# An antibody Fv against accessory regulator V

A tyrosine on a β-strand, flanked by glutamate-bearing loops, marks this site on accessory regulator V from Mammaliicoccus.

Target sequence: MAEGFNESIQEMVNYENKLTSLKNEKRLSLVDFIILEEIYRSEEITIREILNGKLTELYSRPSNIGTNLAKLYRKGLLKKYRSESDERKVYYYMEDKQKENYVEMVKDI

Starting Fv: VH: QVQLQESGPGLVKPSQTLSLTCSFSGFSHRTSLVEIGWIRQPSGKGLEWLAHIDSDDDTYYNPSLKSRLTISKDTSKNQVSLKITSVTAADTAVYFCARTFPGSTIFASWGQGTLVTVSS VL: DIQMTQSTSSLSASVGDRVTITCRASQSIGYKLNWYQQKPGKAVKLLIYWLRILQSGVPSRFSGSGSGTDYTLTISSLQQEDFATYFCQQFYSTSLTFGQGTKLEIK

Modelled complex:
């Protein structure tokens, strides 16, 4: 009795191909997508909150994400503002149009 | 915590202008960027959106009421005001103000509401 | 204007029941739907935004789903404190509209 190609392995290959295509086309890493998902799911969020959220659950040693946030901001995928009460604190968020664009980008993953 | 409180006249006579004020506080990190909407609820009925003012002071109105509505913001007093001209008994309702998410029309925090009755 | 219809004005259920509240839009609104909870004498509370995102502090027994024009709010195991009126709201259009509300009564 012949067994077909393993479905779990096929799924992993399919996901890797999708990620490679997104990386080449959009120049976004998996860490970038985790950050975007955390911002999408929030009214507004700080770097500390992103680091203490899903990113830490998924990676044993999360790196400094300042560079990722700067790239995502330059690409127009999120917005930011400085706290009026503590100018050292920056809040990241998506407006409705940015959330809409994000949903469209990830619906085919 | 963000707090919102509506204030209004309680009783208004027909044909007069209804003036409402939303005072907000507890918003320590982006007070100048606060976005406020107004929603009303006639007794025993649903919610009806009236107006919204965003962080750039752009204004948006319910099209069916637009000719009678004016929303304005006074950031020095942490207040947003709504005026409704030429009121009738149909304007009798509980009036709520609510804060939205940044760049959005999602009503994240609501006041307790203030009852306005239009009666002669 | 986009009309939001909650065809059930009142619904009775027991503590522990799975409850589904429906909302229909007059056109496709995609993910741009919110759910609110209103209790007598209390401020209206945002429960769910962007179709399925739970607001901070909302219990995980609440969930949202739907697509196109048909949307649902589900309470997986009804609690005593869930007695309230529930409203859907679309924000696809700049002319914001709410459903008429569904009053949830506990038997």
């Amino acid at each position: 009795m012949a067994e077909g190609f393993n479905e779990s392995i096929q799924e992993m290959v399919n996901y890797e191909n999708k990620l490679t295509s997104l990386k080449n086309e959009k120049r976004l890493s998996l860490v970038d997508f985790i950050i975007l998902e955390e911002i999408y799911r929030s009214e507004e969020i700080t770097i500390r909150e992103i680091l203490n959220g899903k990113l830490t659950e998924l990676y044993s040693r999360p790196s400094n994400i300042g560079t990722n946030l700067a790239k995502l901001y330059r690409k127009g995928l999120l917005k930011k503002y400085r706290s009026e009460s503590d100018e050292r604190k920056v809040y990241y968020y998506m407006e409705d149009k940015q959330k809409e664009n994000y949903v469209e980008m990830v619906k085919d993953i | 915590q963000v707090q919102l409180q509506e204030s209004g006249p309680g009783l208004v006579k027909p044909s007069q202008t209804l003036s409402l004020t939303c005072s907000f506080s507890g918003f320590s990190h982006r007070t100048s960027l606060v976005e406020i909407g107004w929603i009303r609820q006639p007794s025993g009925k649903g919610l009806e959106w009236l107006a919204h003012i965003d962080s750039d002071d752009d204004t948006y109105y319910n099209p069916s009421l637009k000719s009678r509505l004016t929303i304005s913001k006074d950031t020095s007093k942490n207040q947003v005001s709504l005026k409704i001209t030429s009121v009738t008994a149909a304007d009798t309702a509980v009036y709520f103000c609510a804060r939205t998410f940044p760049g959005s029309t999602i009503f994240a925090s609501w006041g307790q509401g203030t009852l306005v009755t239009v009666s002669s | 204007d986009i009309q939001m219809t909650q065809s059930t004005s009142s619904l009775s259920a027991s503590v522990g029941d799975r409850v589904t509240i429906t909302c229909r839009a007059s056109q496709s609104i995609g993910y741009k739907l919110n759910w609110y909870q209103q209790k007598p004498g209390k401020a209206v509370k945002l429960l769910i935004y962007w179709l399925r995102i739970l607001q901070s502090g909302v219990p995980s027994r609440f969930s949202g789903s739907g697509s196109g024009t048909d949307y649902t709010l589900t309470i997986s195991s009804l609690q005593q404190e869930d007695f309230a009126t529930y409203f859907c709201q679309q924000f696809y259009s700049t002319s914001l509209t709410f459903g008429q509300g569904t009053k949830l009564e506990i038997k």

Binder residues are labelled HC (heavy chain) or LC (light chain), and unlabelled residues belong to the target. Numbering runs sequentially along each chain, following no antibody scheme. All structures and binding effects are computed, so they are plausible estimates rather than measurements.

At the start, CDR-H1 meets that tyrosine, Tyr81, along with Glu43, Glu44 and Glu84. CDR-H3 reaches from Glu43 to Asp96, while the LC covers helical residues including Tyr40, Arg41 and Glu100. Each candidate is made from, and compared with, the reference: the best design so far.

## LC F91A

LC F91A ranks far worse than the starting design. LC Phe91 in CDR-L3 rests against Asp96, and with alanine the complex cannot be placed reliably. A methyl group probably leaves too much of the ring's space empty.

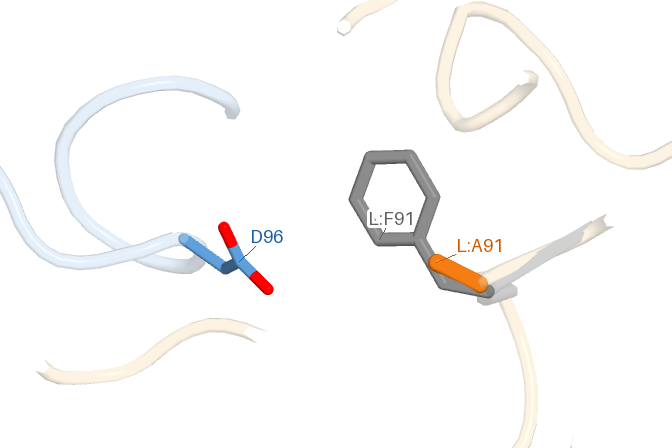
LC F91A near Asp96, overlaid on the reference pose, with the old side chain gray, the new one orange and the target blue. Here and below, any dashes link polar atoms that lie close in one sampled model; only those that persist from model to model count as bonds in the text.

## HC F101Y

Predicted binding is reduced by HC F101Y. HC Phe101 in CDR-H3 lies against Glu43, whereas the tyrosine version has no dependable binding mode. Only a hydroxyl is added, which suggests it lacks room or a hydrogen-bond partner.

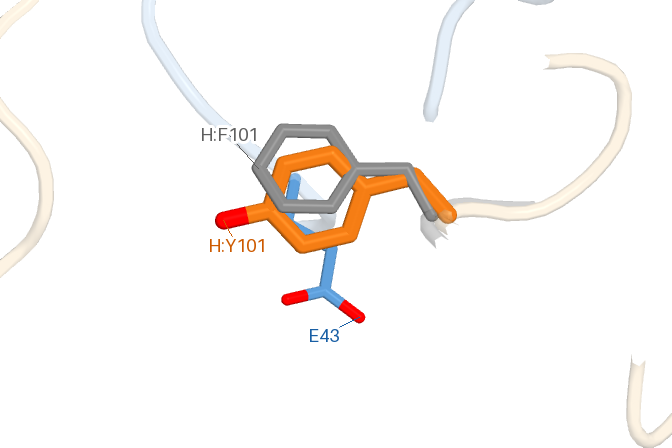
HC F101Y beside Glu43, overlaid on the reference pose.

## HC S32N, R99L and T100H

Together, HC S32N, R99L and T100H leave predicted binding essentially unchanged and are not kept. HC Asn32 preserves serine's hydrogen bonds to Glu84 and adds packing there. HC Leu99 gives up arginine's salt bridge to Glu43, and HC position 100 has no lasting target contact either way. New hydrogen bonds join HC Thr31 to Glu84 and the HC Thr105 backbone to Asp96, so gains may offset the loss.

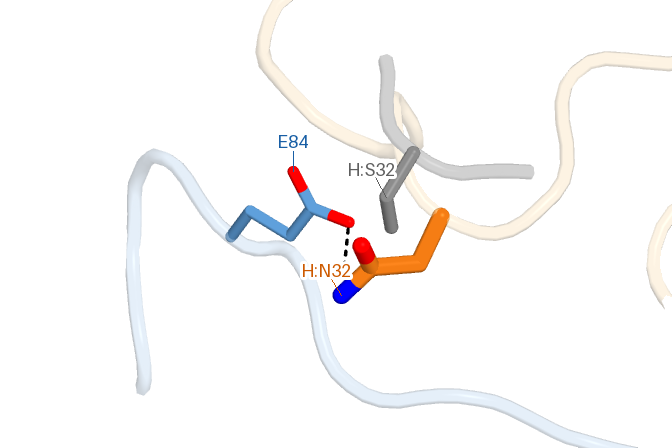
HC S32N beside Glu84.

## HC F101R

HC F101R scores far below the reference. Arginine could in principle pair with Glu43, which the phenyl ring touches, but no credible complex emerges. The position appears to need nonpolar shape more than complementary charge.

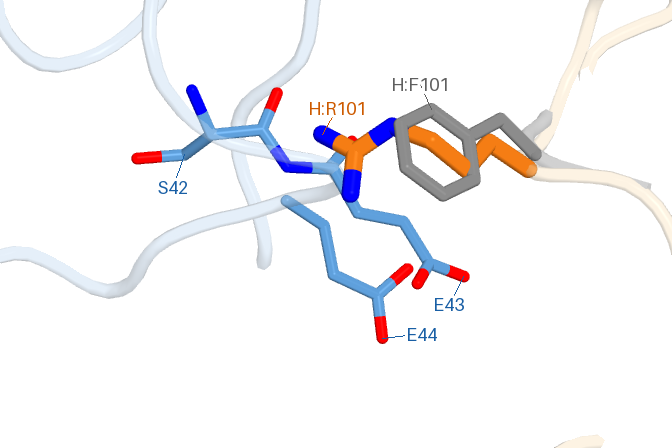
HC F101R with Ser42, Glu43 and Glu44, overlaid on the reference pose.

## HC R99K

With HC R99K, predicted binding is greatly reduced. HC Arg99 forms a salt bridge with Glu43, and although lysine keeps the charge, the pose becomes uncertain. Losing the bridge is an incomplete explanation, since leucine is tolerated here alongside two other substitutions. The contacts do not resolve this difference.

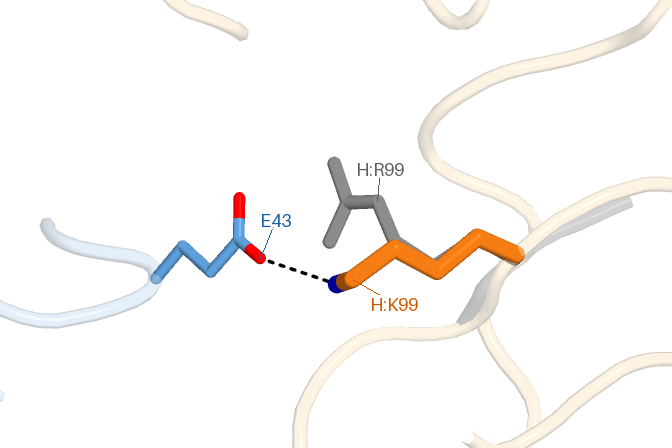
HC R99K beside Glu43.

## HC D54N with LC F91G and S95P

The candidate combining HC D54N, LC F91G and LC S95P ranks far worse. Its placement is unreliable, and of the original residues only LC Phe91 consistently touches the target, at Asp96. The alanine result makes loss of that ring the likeliest cause, though this candidate cannot separate the three.

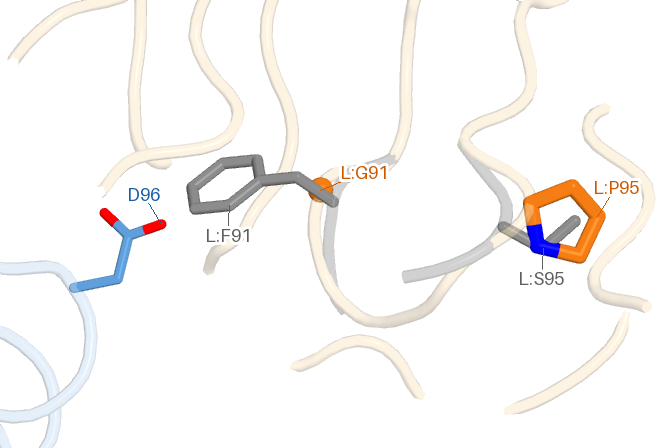
LC F91G and S95P with Asp96, overlaid on the reference pose.

## HC I106V

HC I106V ranks better and becomes the reference. HC Ile106 in CDR-H3 only grazes Asp96, and valine makes no persistent contact, while HC Pro102 loses its packing against Glu43. These contacts do not explain the gain; a smaller side chain may simply let the loop settle more comfortably.

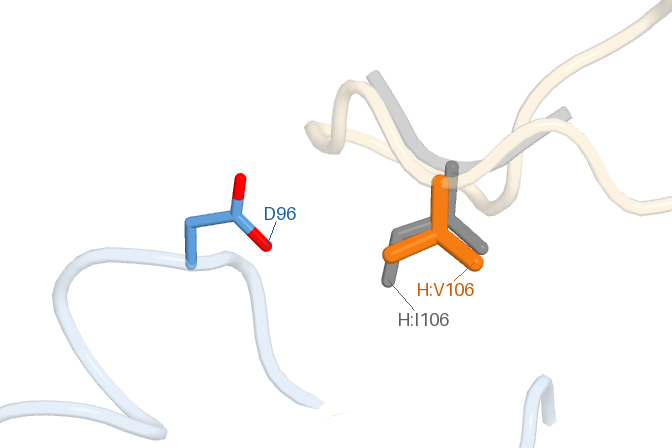
HC I106V near Asp96.

## HC R30Y

HC R30Y scores far below the new reference. HC Arg30 in CDR-H1 forms salt bridges with Glu43 and Glu44, and both leans on and hydrogen-bonds to Tyr81. With tyrosine there is no trustworthy pose, probably because a neutral ring cannot satisfy the paired carboxylates.

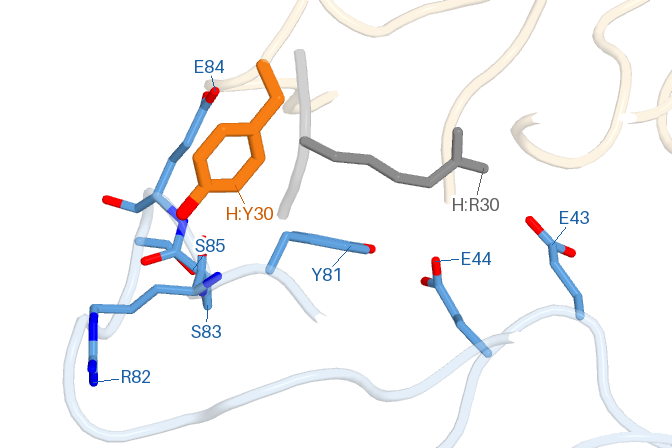
HC R30Y with Glu43, Glu44 and Tyr81 through Ser85, overlaid on the reference pose.

## HC F101V

A large reduction in predicted binding follows HC F101V. The phenyl contact with Glu43 gives way to an ill-defined complex. Valine is nonpolar but short and branched, so hydrophobicity without the ring's reach seems insufficient.

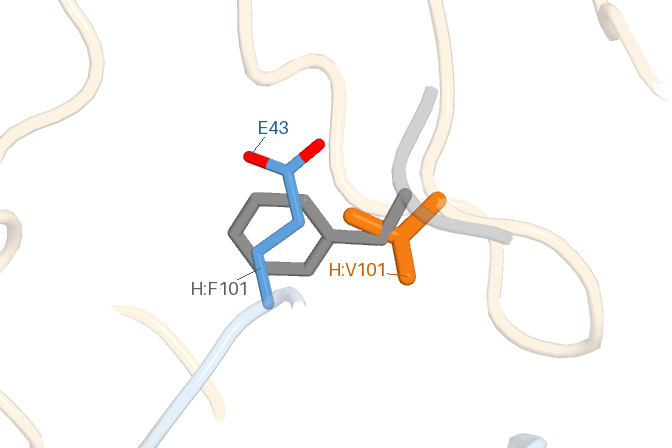
HC F101V beside Glu43, overlaid on the reference pose.

## LC R52N

LC R52N ranks far worse. LC Arg52 in CDR-L2 has no stable target contact, so the interface offers no direct reason why asparagine leaves the pose in doubt. Arginine may support the loop carrying LC Trp50 and LC Ile53, or supply useful charge near an acidic surface.

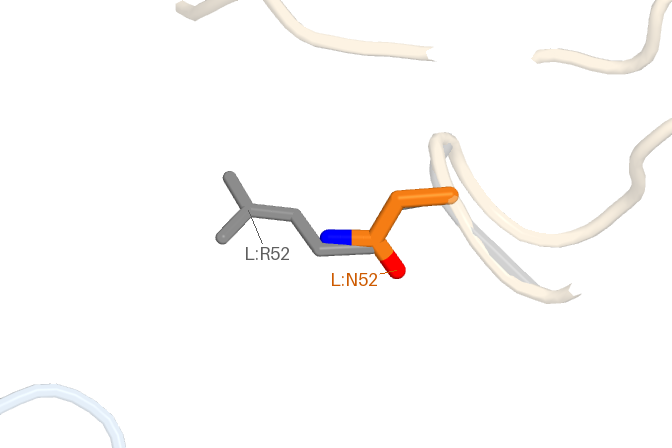
LC R52N overlaid on the reference pose, with no target residue close enough to draw.

## HC F101K

Predicted binding is sharply reduced with HC F101K. Lysine replaces the ring against Glu43 and, like arginine, yields no convincing arrangement. A flexible cation is apparently a poor substitute for a flat, rigid surface, even beside an acid.

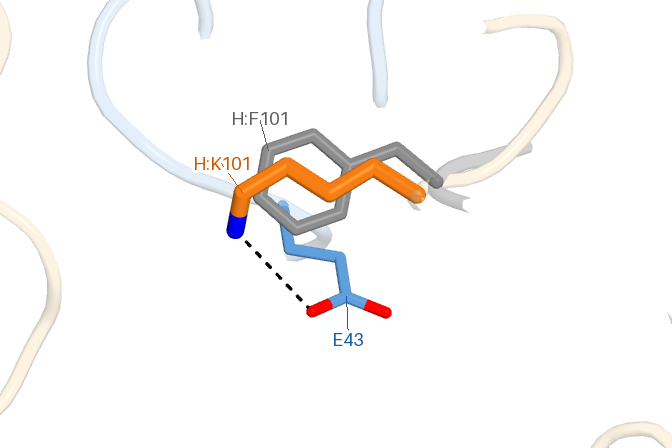
HC F101K beside Glu43.

## HC G103Y

The HC G103Y candidate scores far below the reference. HC Gly103 makes a main-chain hydrogen bond with the backbone of Asp96, and with tyrosine the binding mode is unresolved. That close approach probably leaves little room for a side chain, or requires a turn that glycine adopts most easily.

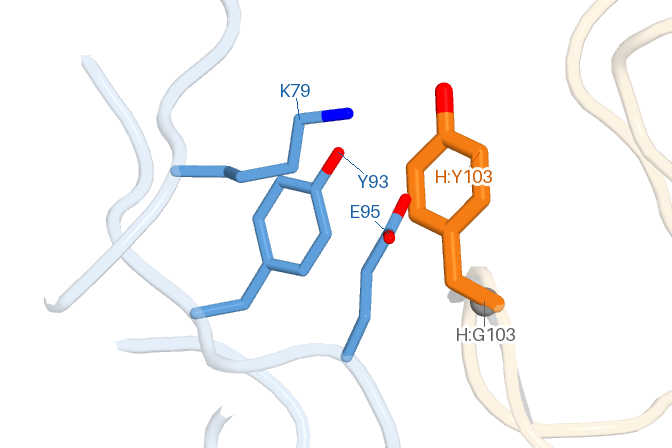
HC G103Y with Lys79, Tyr93 and Glu95, overlaid on the reference pose.

## HC D54N

On its own, HC D54N improves predicted binding and joins HC I106V in the reference. Neither aspartate nor asparagine at this CDR-H2 position holds a target contact. Elsewhere, HC His29 gains a hydrogen bond to Tyr81, HC Pro102 returns to Glu43, and the HC Thr105 backbone bonds to Asp96. Removing a negative charge may help indirectly at this acidic site. The result also points to the LC substitutions as the trouble in the earlier combination.

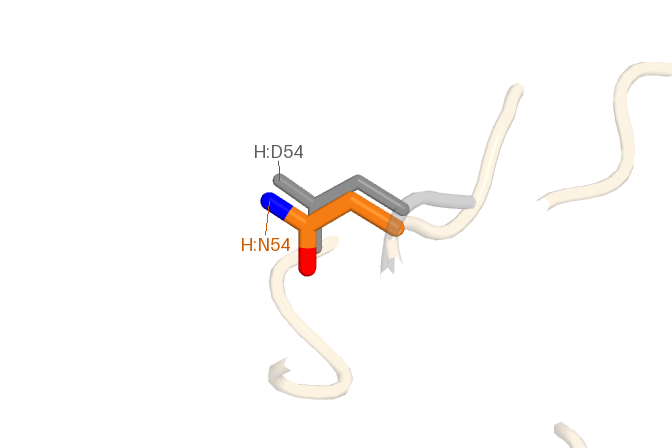
HC D54N, with no target residue close enough to draw.

## HC S28P, D56E and P102L

HC S28P, D56E and P102L together score above the reference, and all three are carried forward. HC Ser28 only brushes Glu84 and Ser85, whereas proline sits against Ser85. At HC position 102, leucine keeps proline's contact with Tyr93 and trades Glu43 for Tyr81. HC position 56 still has no regular contact, and HC Arg30 adds packing against Glu44. Leucine plausibly suits the two aromatic rings, and proline may stiffen CDR-H1, but no single substitution can be credited.

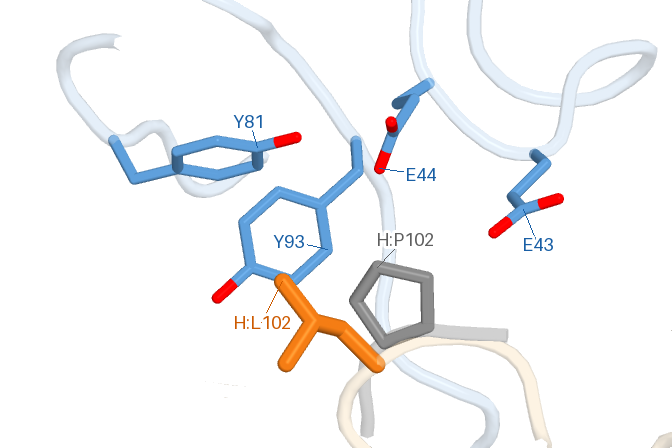
HC P102L with Glu43, Glu44, Tyr81 and Tyr93.

## HC R30W, F101E and A108S

Combining HC R30W, F101E and A108S greatly reduces predicted binding. In the reference, HC Arg30 engages Glu43, Glu44 and Tyr81, HC Phe101 lies against Glu43, and HC Ala108 skims that same glutamate. The candidate has no reliable pose. Removing a cation while adding an anion probably disfavors this acidic loop, though the individual effects are unknown.

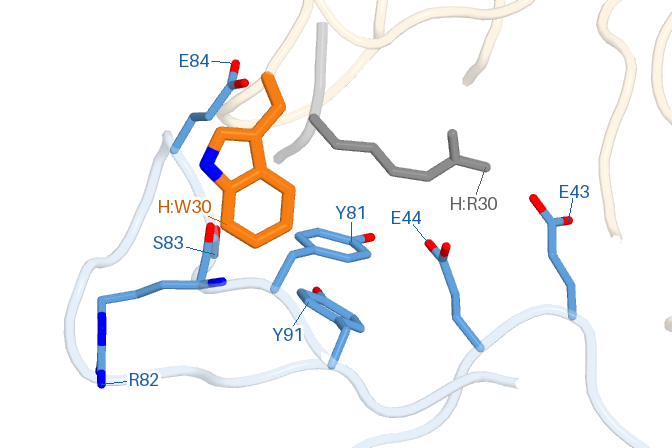
HC R30W with Glu43, Glu44, Tyr81 through Glu84 and Tyr91, overlaid on the reference pose.

## HC L33I

HC L33I ranks about level with the reference, which keeps leucine. Both isomers contact Tyr81, suggesting that this spot accepts either branching pattern in a nonpolar side chain of this size.

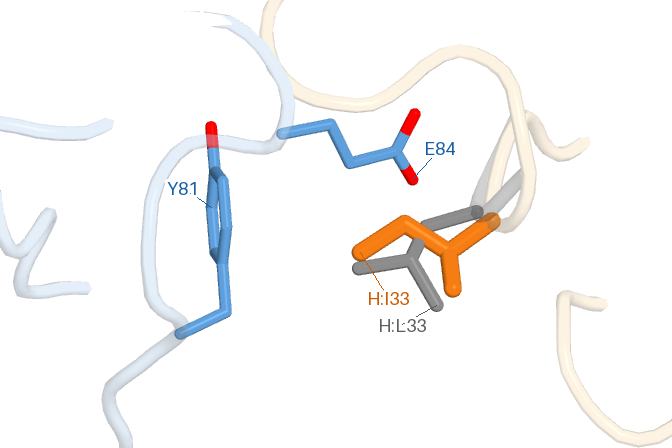
HC L33I with Tyr81 and Glu84.

## LC I53Q

LC I53Q ranks worse and is not retained. LC Ile53 lies across Tyr40 and Arg41, while glutamine keeps only Arg41, perhaps because its polar amide suits the aromatic ring less well. CDR-H1 contacts also shift: HC His29 loses its Ser83 contact and its hydrogen bonds to Glu44 and the Glu84 backbone. HC Pro28 picks up Tyr81 and a backbone bond to Glu84, and HC Arg30 also meets Glu84, apparently without making up the difference.

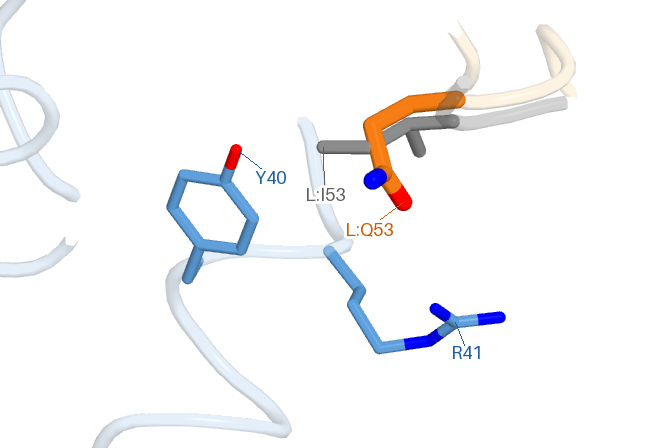
LC I53Q with Tyr40 and Arg41.

## The final design

The best design carries HC S28P, D54N, D56E, P102L and I106V, with the LC unchanged. It ranks far better than the start, and its interface is predicted with confidence.

Final Fv: VH: QVQLQESGPGLVKPSQTLSLTCSFSGFPHRTSLVEIGWIRQPSGKGLEWLAHINSEDDTYYNPSLKSRLTISKDTSKNQVSLKITSVTAADTAVYFCARTFLGSTVFASWGQGTLVTVSS VL: DIQMTQSTSSLSASVGDRVTITCRASQSIGYKLNWYQQKPGKAVKLLIYWLRILQSGVPSRFSGSGSGTDYTLTISSLQQEDFATYFCQQFYSTSLTFGQGTKLEIK

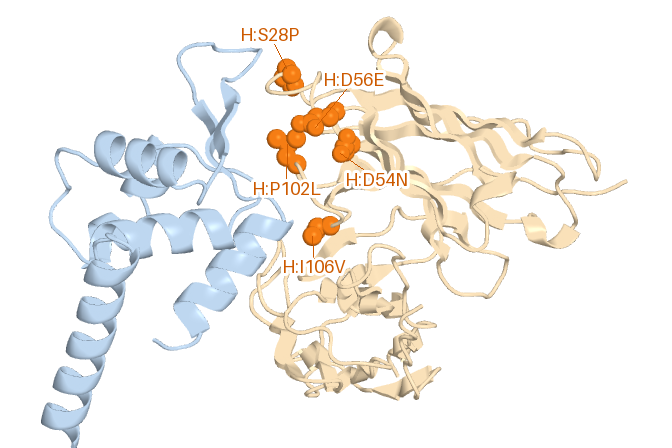
The final complex, with the target pale blue, the binder pale orange and side chains that differ from the start as orange spheres.

## What this target wants

Around Glu43 and Glu44, the predictions favor arginine at HC 30 and phenylalanine at HC 101. Arginine is also the safest choice at HC 99, although leucine is tolerated in one combination. Tyr81 takes aliphatic partners: leucine or isoleucine at HC 33 and, in the best design, HC Leu102, which also reaches Tyr93. HC His29, HC Thr31 and HC Ser32 hold Glu84 through hydrogen bonds.

Near Asp96, the predictions favor glycine at HC 103 and the ring of LC Phe91, with LC Trp50 covering the adjoining helix. Tyr40 is better served by nonpolar LC Ile53 than by glutamine. Away from direct contact, HC Val106, HC Asn54 and LC Arg52 are preferred.

The changes to avoid, on these predictions, are aromatics at HC 30, lysine at HC 99, bulk at HC 103, very small residues at LC 91, and charged, shorter or hydroxylated replacements for HC Phe101. Acidic as the site is, positive charge does not appear to make up for lost shape.